The starting design was a nanobody (VHH) that rested all three CDR loops on an LCCL domain-containing protein from Spirochaetia.

Target sequence: MRIKWILPILSVVALAACGPKPIDVQCTDSVQKIKTMTEGKNEFAVKCPAGCGQGSIWGTDIYTTDSSICKAALHAGVIKQDGGKVSVELLPGQDSYEGSERNGVTTSSWPSYGSSFKVK

Starting nanobody: QVQLVESGGGSVQAGGSLRLSCAASGNTDSIFFTGWFRQAPGKEREGVAALDWLVRYTYYADSVKGRFTVSLDNAKNTVYLQMNSLKPEDTALYYCAAGTNNGSPGRLTTGAYDYWGQGTQVTVSA

Predicted starting complex, target first:
Amino acid sequence: MRIKWILPILSVVALAACGPKPIDVQCTDSVQKIKTMTEGKNEFAVKCPAGCGQGSIWGTDIYTTDSSICKAALHAGVIKQDGGKVSVELLPGQDSYEGSERNGVTTSSWPSYGSSFKVK
Amino acid sequence: QVQLVESGGGSVQAGGSLRLSCAASGNTDSIFFTGWFRQAPGKEREGVAALDWLVRYTYYADSVKGRFTVSLDNAKNTVYLQMNSLKPEDTALYYCAAGTNNGSPGRLTTGAYDYWGQGTQVTVSA
Repeated sequence: MRIKWILPILSVVALAACGPKPIDVQCTDSVQKIKTMTEGKNEFAVKCPAGCGQGSIWGTDIYTTDSSICKAALHAGVIKQDGGKVSVELLPGQDSYEGSERNGVTTSSWPSYGSSFKVK
Repeated sequence: QVQLVESGGGSVQAGGSLRLSCAASGNTDSIFFTGWFRQAPGKEREGVAALDWLVRYTYYADSVKGRFTVSLDNAKNTVYLQMNSLKPEDTALYYCAAGTNNGSPGRLTTGAYDYWGQGTQVTVSA
């Protein structure tokens, strides 16, 4: 009888690299509402609760910074009704914002606004 | 209400540098952008530089691009204007202003601003 050497399978516990903690937001919170929590960054993450679909939003793909973040994320298709993590990128204002209907969410058009965001 | 206090003005020879400061107090959470304006004798007040507090973008008049830099120390609610390569035509009373309506279009137009400081004199001699 040959004794086979059984190497123990070392379970690699993947140490989660500490990324920035997402900002916990409510369904209607805008970037402007949470501006003191972004630490001056133009890119950050938020955590959207389930069931967001309320609030006002203006634009398509690029939204005004007073738009609801989580409703914009539903419109863009970044999250579904179960919520989730949303990456936000801040952008300068635009001279106009085109409203549309996507993913069951309707947004409004708006003329000039001072700052914008997109989600991914 | 927002209060703005400028400092750092003075006299300097052409080619020199100055740093202006604008300390904001009161309801500073209402501030969306700050601007620096200047007024020379016999001229209209004109926009020089501005900074969005939320998105951290900066704006400059063509006459100062590459020479002036605006920045924000958010912890101190203080905006700076670094002025390099100063020219006699930069001589003016410099004002800090704060805008509280993010829907306002122009960052270098006086009509966008709700609060104004008293101004600080900058004099550039040949």

Residues are numbered sequentially along each chain, without an antibody scheme. CDR1 lay against the target's helical residues Gln32 and Lys35. CDR2 spanned from that helix to the target's Gly40–Asn42 loop and Leu90–Pro92 strand, while CDR3 mainly met the stretch from Tyr113 to Ser115. All structures and binding effects here are computed estimates, which only experiments could confirm.

## Trial 1: Asn102

With isoleucine in place of Asn102 in CDR3, the modelled interface deteriorated. The asparagine had hydrogen-bonded to the target's Gln32, Thr65 and Ser115, lain against Tyr113 and Gly114, and paired backbones with Gly114. The variant could not be placed reliably, perhaps because a hydrocarbon side chain cannot satisfy those polar partners.

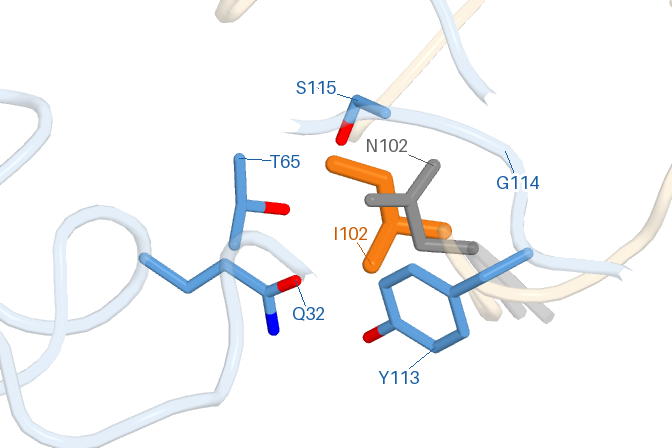
Isoleucine (orange) in place of Asn102 (gray), with target residues Gln32, Thr65, Tyr113, Gly114 and Ser115 in blue. Dashes in these pictures mark polar contacts in a single prediction; the text counts only contacts that most of the models share.

## Trial 2: Arg56

Glycine in place of Arg56 in CDR2 was computed to be unfavorable. The arginine had rested against the target's Gly40, and without it no dependable binding mode emerged. Removing the side chain may have both sacrificed that contact and loosened CDR2.

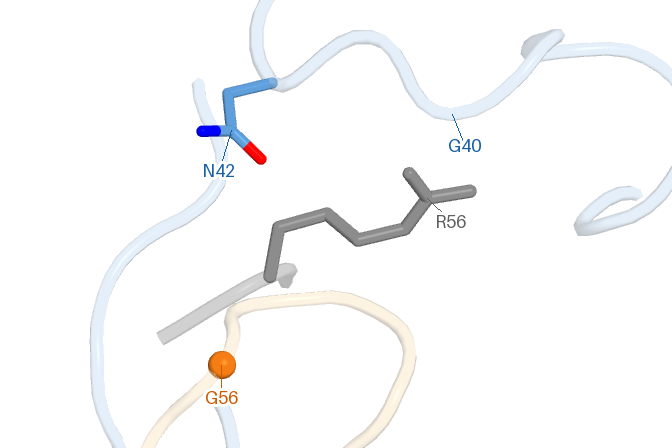
Glycine in place of Arg56, near target Gly40 and Asn42.

## Trial 3: Arg107

Tyrosine in place of Arg107 in CDR3 made the modelled interface deteriorate sharply. Arginine had hydrogen-bonded to the backbone of the target's Gly114. A stiffer aromatic side chain plausibly could not reproduce that bond, although the variant's placement was too uncertain to tell.

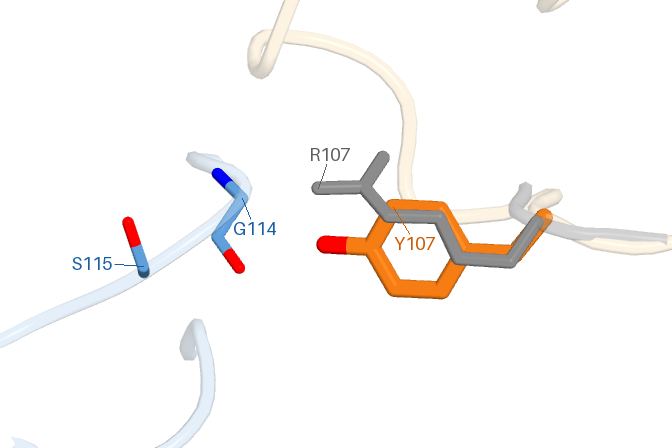
Tyrosine in place of Arg107, superimposed on the earlier pose, with target Gly114 and Ser115.

## Trial 4: Leu54

Tyrosine in place of Leu54 in CDR2 was computed to be unfavorable. Leucine had nestled among the target's Val31, Lys35, Thr65 and Leu90, which together offer ample aliphatic surface. The variant had no convincing pose; the phenol ring may have been too large for that site.

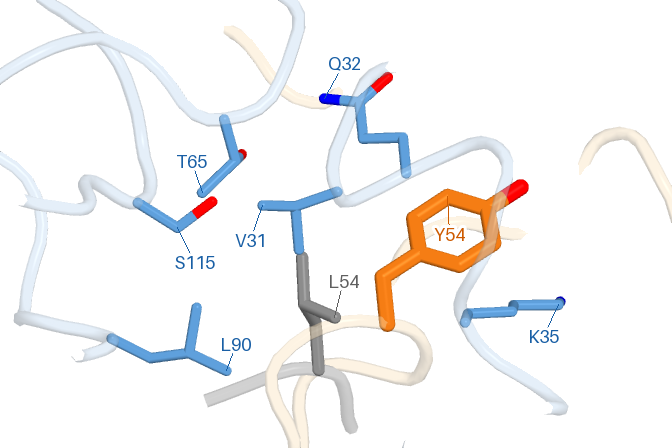
Tyrosine in place of Leu54, among target residues including Val31, Lys35, Thr65 and Leu90.

## Trial 5: Ser30

Lysine in place of Ser30 in CDR1 left the modelled interface about as good as before, and the starting design remained the incumbent. Serine had only grazed the target's Lys35, and lysine found no lasting partner, suggesting a peripheral position. The binder's Asn102 lost its packing against target Tyr113 and Gly114 at no evident net cost.

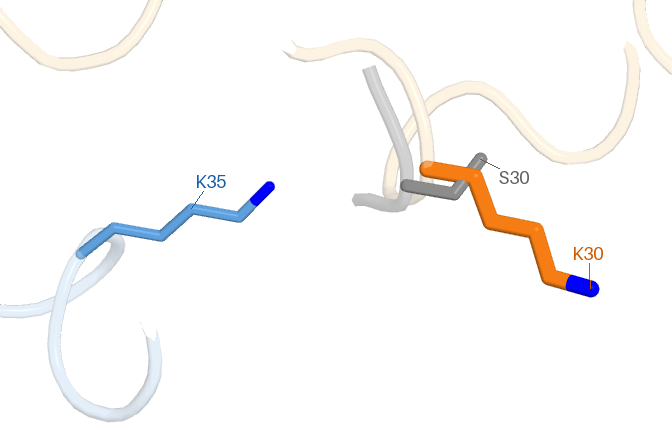
Lysine in place of Ser30, near target Lys35.

## Trial 6: Tyr57

With methionine in place of Tyr57 in CDR2, the modelled interface deteriorated. The tyrosine had lain against the target's Leu91 and Pro92, whereas the variant's position was uncertain. Aromatic rings stack well on proline, and a flexible thioether was probably a poor substitute.

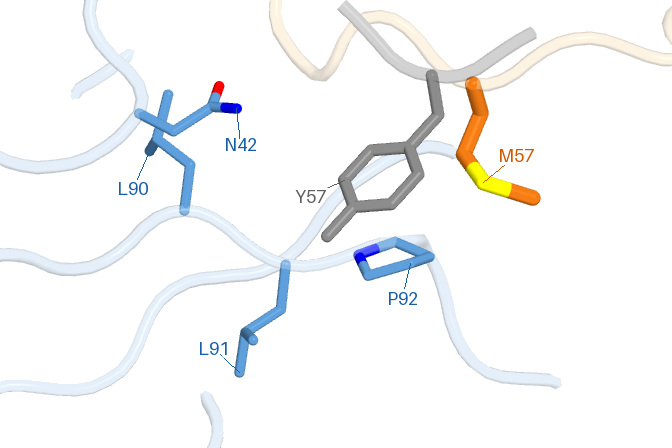
Methionine in place of Tyr57, with target Asn42, Leu90, Leu91 and Pro92.

## Trial 7: Pro105

Arginine in place of Pro105 in CDR3 improved the modelled interface greatly, and this variant became the incumbent. Proline had merely brushed the target's Ser112. Arginine extended along target Gly93, Gln94 and Asp95, hydrogen-bonding to the Gly93 backbone and forming a salt bridge with Asp95. Its length and positive charge apparently suited this loop well enough to outweigh a lost hydrogen bond between binder Asn102 and target Thr65.

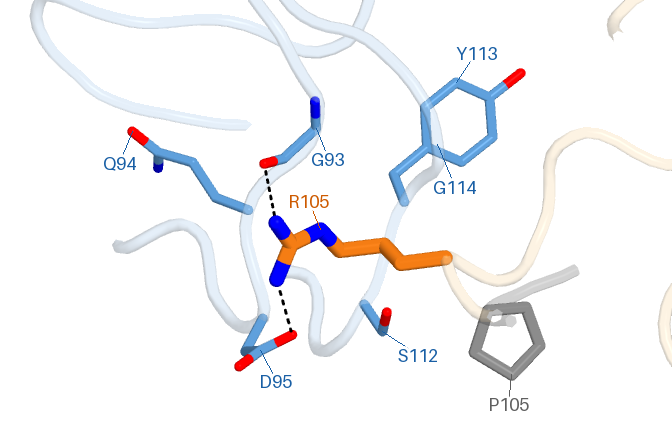
Arginine in place of Pro105, with target Gly93–Asp95 and Ser112–Gly114.

## Trial 8: Phe32

Serine in place of Phe32 in CDR1 was computed to be strongly unfavorable against the new incumbent. The phenyl ring had leaned on Gln32 in the target's helix. No reliable pose was found for the variant, and serine was probably too small to provide the same support.

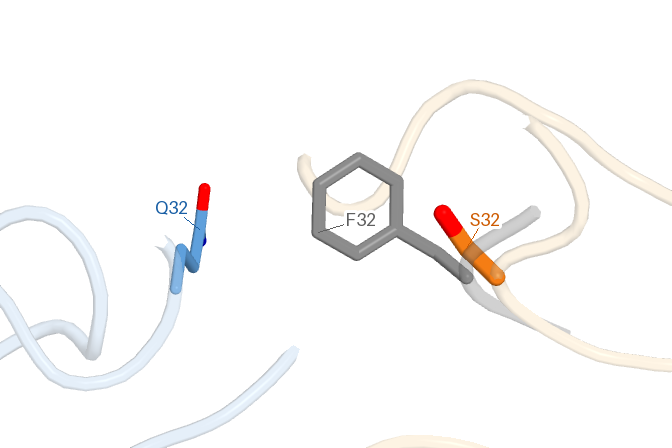
Serine in place of the binder's Phe32, beside the target's Gln32.

## Trial 9: Val55

With tyrosine in place of Val55 in CDR2, the modelled interface deteriorated severely. Valine had fitted against the target's Leu90, Leu91 and Ser115 while its backbone hydrogen-bonded to Asn42. The variant could not be positioned with confidence, which would be consistent with a bulky ring crowding a spot where the main chain comes close to the target.

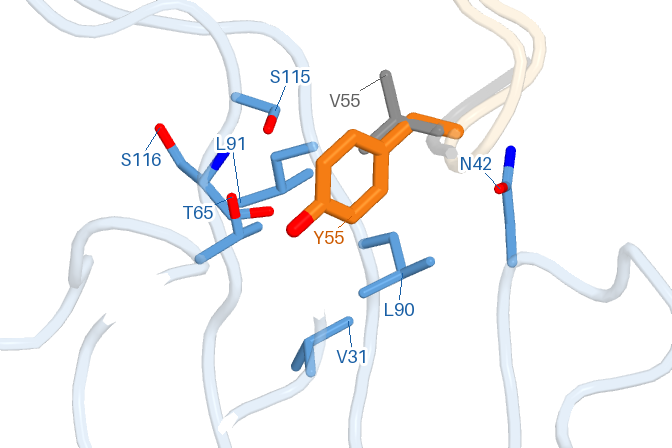
Tyrosine in place of Val55, overlaid on the earlier pose, with target residues including Asn42, Leu90, Leu91 and Ser115.

## Trial 10: Gly103

Aspartate in place of Gly103 in CDR3 was computed to be highly unfavorable. Glycine had skimmed the target's Ser112 and Tyr113, and aspartate made similarly faint contact with Tyr113 and Gly114. The binder's Ser104 gained a hydrogen bond to target Asp95, but Arg105 lost its hydrogen bond to target Gly93 and its packing against Gly93 and Gln94. The new carboxylate may have disturbed that nearby arginine while contributing little itself.

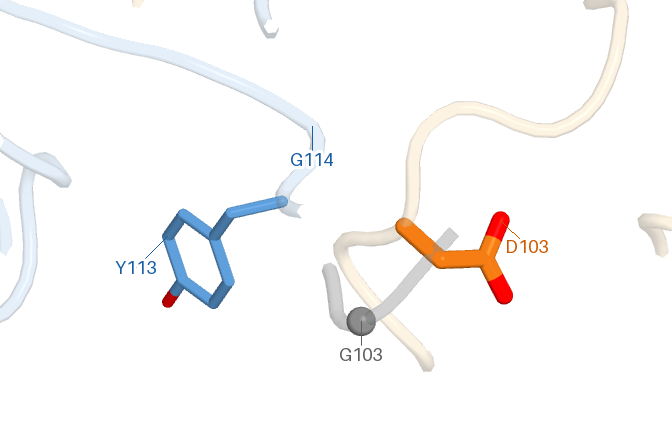
Aspartate in place of Gly103, near target Tyr113 and Gly114.

## Trial 11: Asp29

Phenylalanine in place of Asp29 in CDR1 caused a large deterioration in the modelled interface. The residue kept its backbone hydrogen bond to the target's Lys35 and added contact with Thr36. Elsewhere, binder Asn102 regained its bond to target Thr65, while Arg105 lost packing against target Asp95. These shifts do not readily explain so large an effect; losing a negative charge near Lys35 may have contributed.

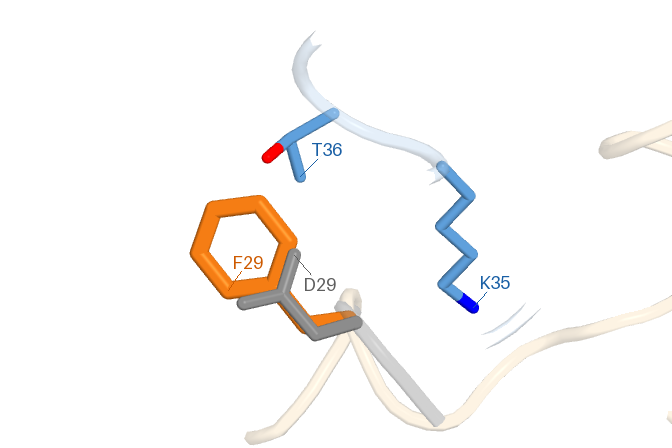
Phenylalanine in place of Asp29, with target Lys35 and Thr36.

## Trial 12: Arg105

Tryptophan in place of Arg105 was computed to be very unfavorable. The indole contacted the target's Gly93, Ser112, Tyr113 and Gly114 and hydrogen-bonded to Asp95, and binder Asn102 recovered its bond to target Thr65. Gone, however, were the salt bridge, the bond to the Gly93 backbone and the packing along Gln94 and Asp95. Broad, neutral contact seemingly could not replace arginine's charged hold on that loop.

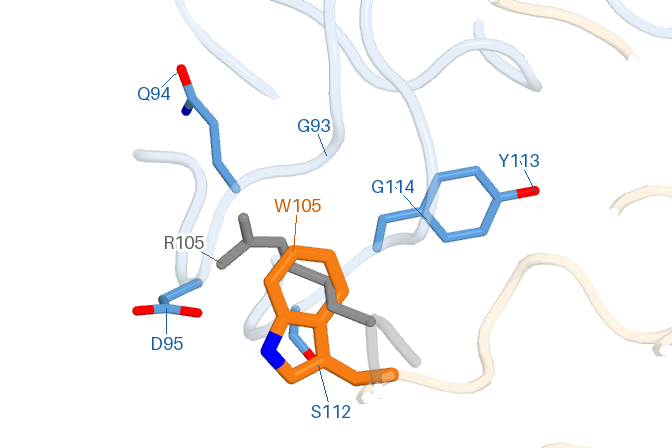
Tryptophan in place of Arg105, with target Gly93–Asp95 and Ser112–Gly114.

## Trial 13: Gly103

With tyrosine in place of Gly103, the modelled interface improved, and the edit joined Arg105 in the incumbent. Where glycine had scarcely reached the target's Ser112 and Tyr113, tyrosine settled against Trp110 and Tyr113, though binder Asn102 gave up its hydrogen bond to target Gln32. Given the aspartate result, the benefit probably came from matching an aromatic patch with a ring, rather than simply from replacing a flexible glycine.

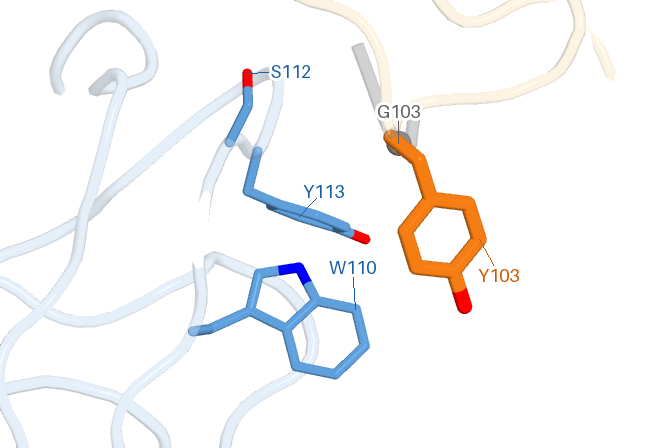
Tyrosine in place of Gly103, with target Trp110, Ser112 and Tyr113.

## Trial 14: Tyr57

Leucine in place of Tyr57 made the modelled interface deteriorate steeply. Leucine still reached the target's Pro92 but lost Leu91, and a restored bond from binder Asn102 to target Gln32 did not compensate. Together with the methionine trial, this suggested that hydrophobicity alone was insufficient on this strand, and that tyrosine's broad ring, its hydroxyl or both mattered.

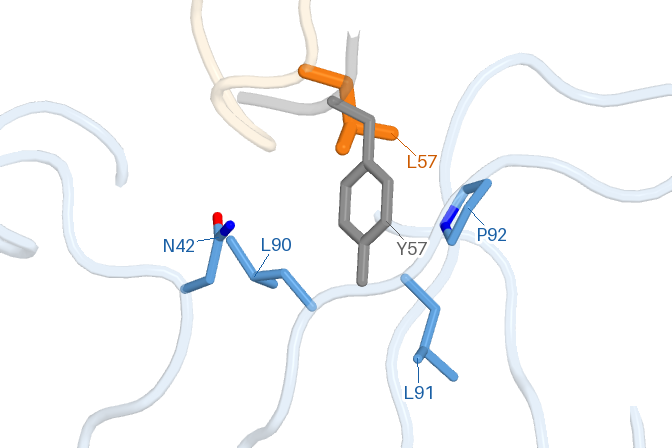
Leucine in place of Tyr57, with target Asn42, Leu90, Leu91 and Pro92.

## Trial 15: Arg56

Histidine in place of Arg56 was computed to be favorable and was carried into the incumbent. By this stage arginine made only glancing contact with the target's Gly40 and Asn42. Histidine sat against both and hydrogen-bonded to the Gly40 backbone. Nearby, binder Leu54 gained contact with target Gln32, and Tyr57 formed a hydrogen bond to the backbone of target Leu90. The compact, polar ring may have seated CDR2 more closely, while supplying side-chain contacts that glycine could not.

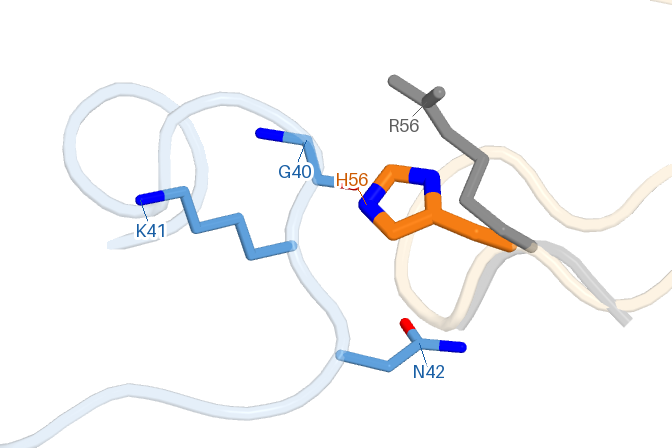
Histidine in place of Arg56, with target Gly40, Lys41 and Asn42.

## Trial 16: Phe32

With leucine in place of Phe32, the modelled interface deteriorated. Leucine lost the packing against the target's Gln32 and only brushed Lys35. Since serine had also fallen short, the position seemed to call for a broad, flat surface to lay against the glutamine.

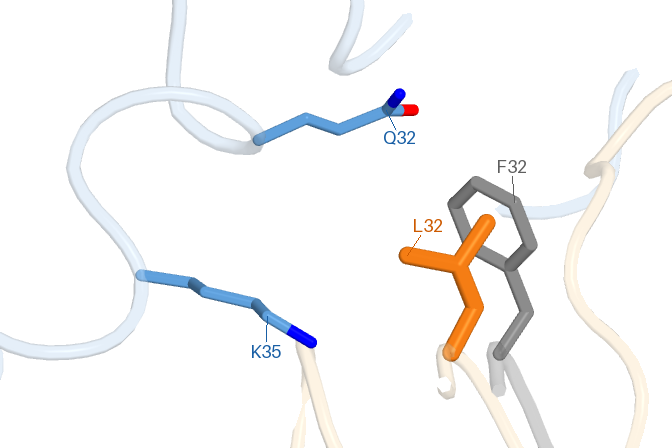
Leucine in place of the binder's Phe32, with target Gln32 and Lys35.

## Trial 17: Ser104

Phenylalanine in place of Ser104 in CDR3 was computed to be roughly neutral, so the incumbent stood. Both residues made only marginal contact with the target's Gly114, suggesting that the ring had little to settle on. The binder's Arg105 picked up contact with target Tyr113, without evident benefit.

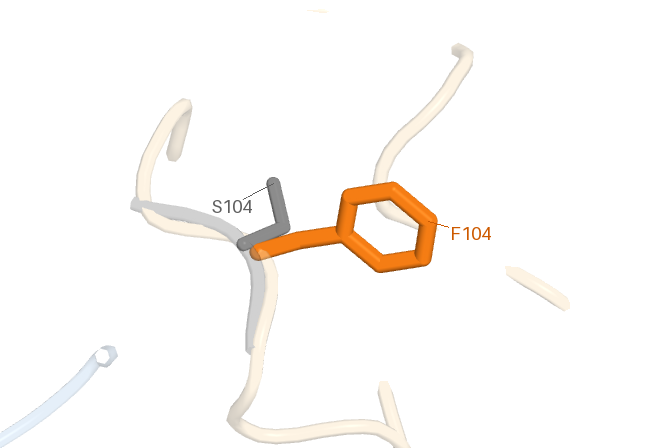
Phenylalanine in place of Ser104, with no target residue close enough to be drawn.

## The final design and the target's preferences

The best design overall carried histidine in place of Arg56, tyrosine in place of Gly103 and arginine in place of Pro105. Its interface was confidently predicted and computed to be far more favorable than that of the start.

Final nanobody: QVQLVESGGGSVQAGGSLRLSCAASGNTDSIFFTGWFRQAPGKEREGVAALDWLVHYTYYADSVKGRFTVSLDNAKNTVYLQMNSLKPEDTALYYCAAGTNNYSRGRLTTGAYDYWGQGTQVTVSA

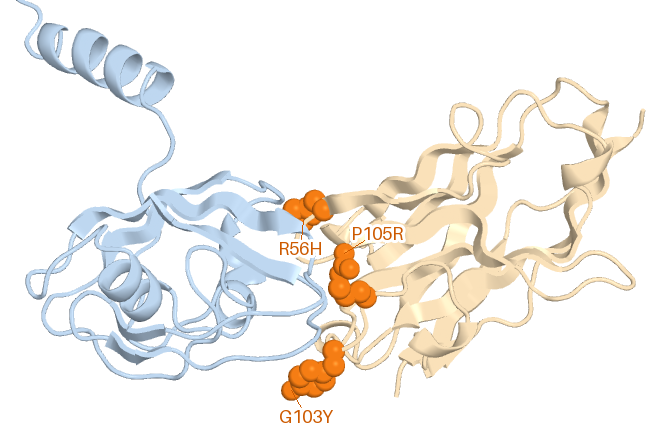
The final complex, with the target pale blue, the binder pale orange and the side chains that differ from the start as orange spheres.

In CDR3, the predictions favored a long, positively charged arginine at binder position 105 for the target's Gly93–Asp95 loop, and an aromatic ring at 103 for target Trp110 and Tyr113. They also favored keeping the hydrogen-bonding Asn102 and Arg107 beside the target's Gly114–Ser115 stretch.

In CDR2, they favored the modest aliphatic side chains of Leu54 and Val55, a compact polar histidine at 56 for target Gly40 and Asn42, and Tyr57 along the target's Leu90–Pro92 strand. In CDR1, they favored the ring of Phe32 against target Gln32 and retaining Asp29 near target Lys35.

The predictions argued against tyrosine's bulk at binder positions 54 and 55, removing the rings at 32 and 57, glycine at 56, isoleucine at 102 and aspartate at 103. Exchanging the charged residues at 29, 105 or 107 for aromatics was computed to be especially costly, whereas the larger side chains tried at 30 and 104 made little difference.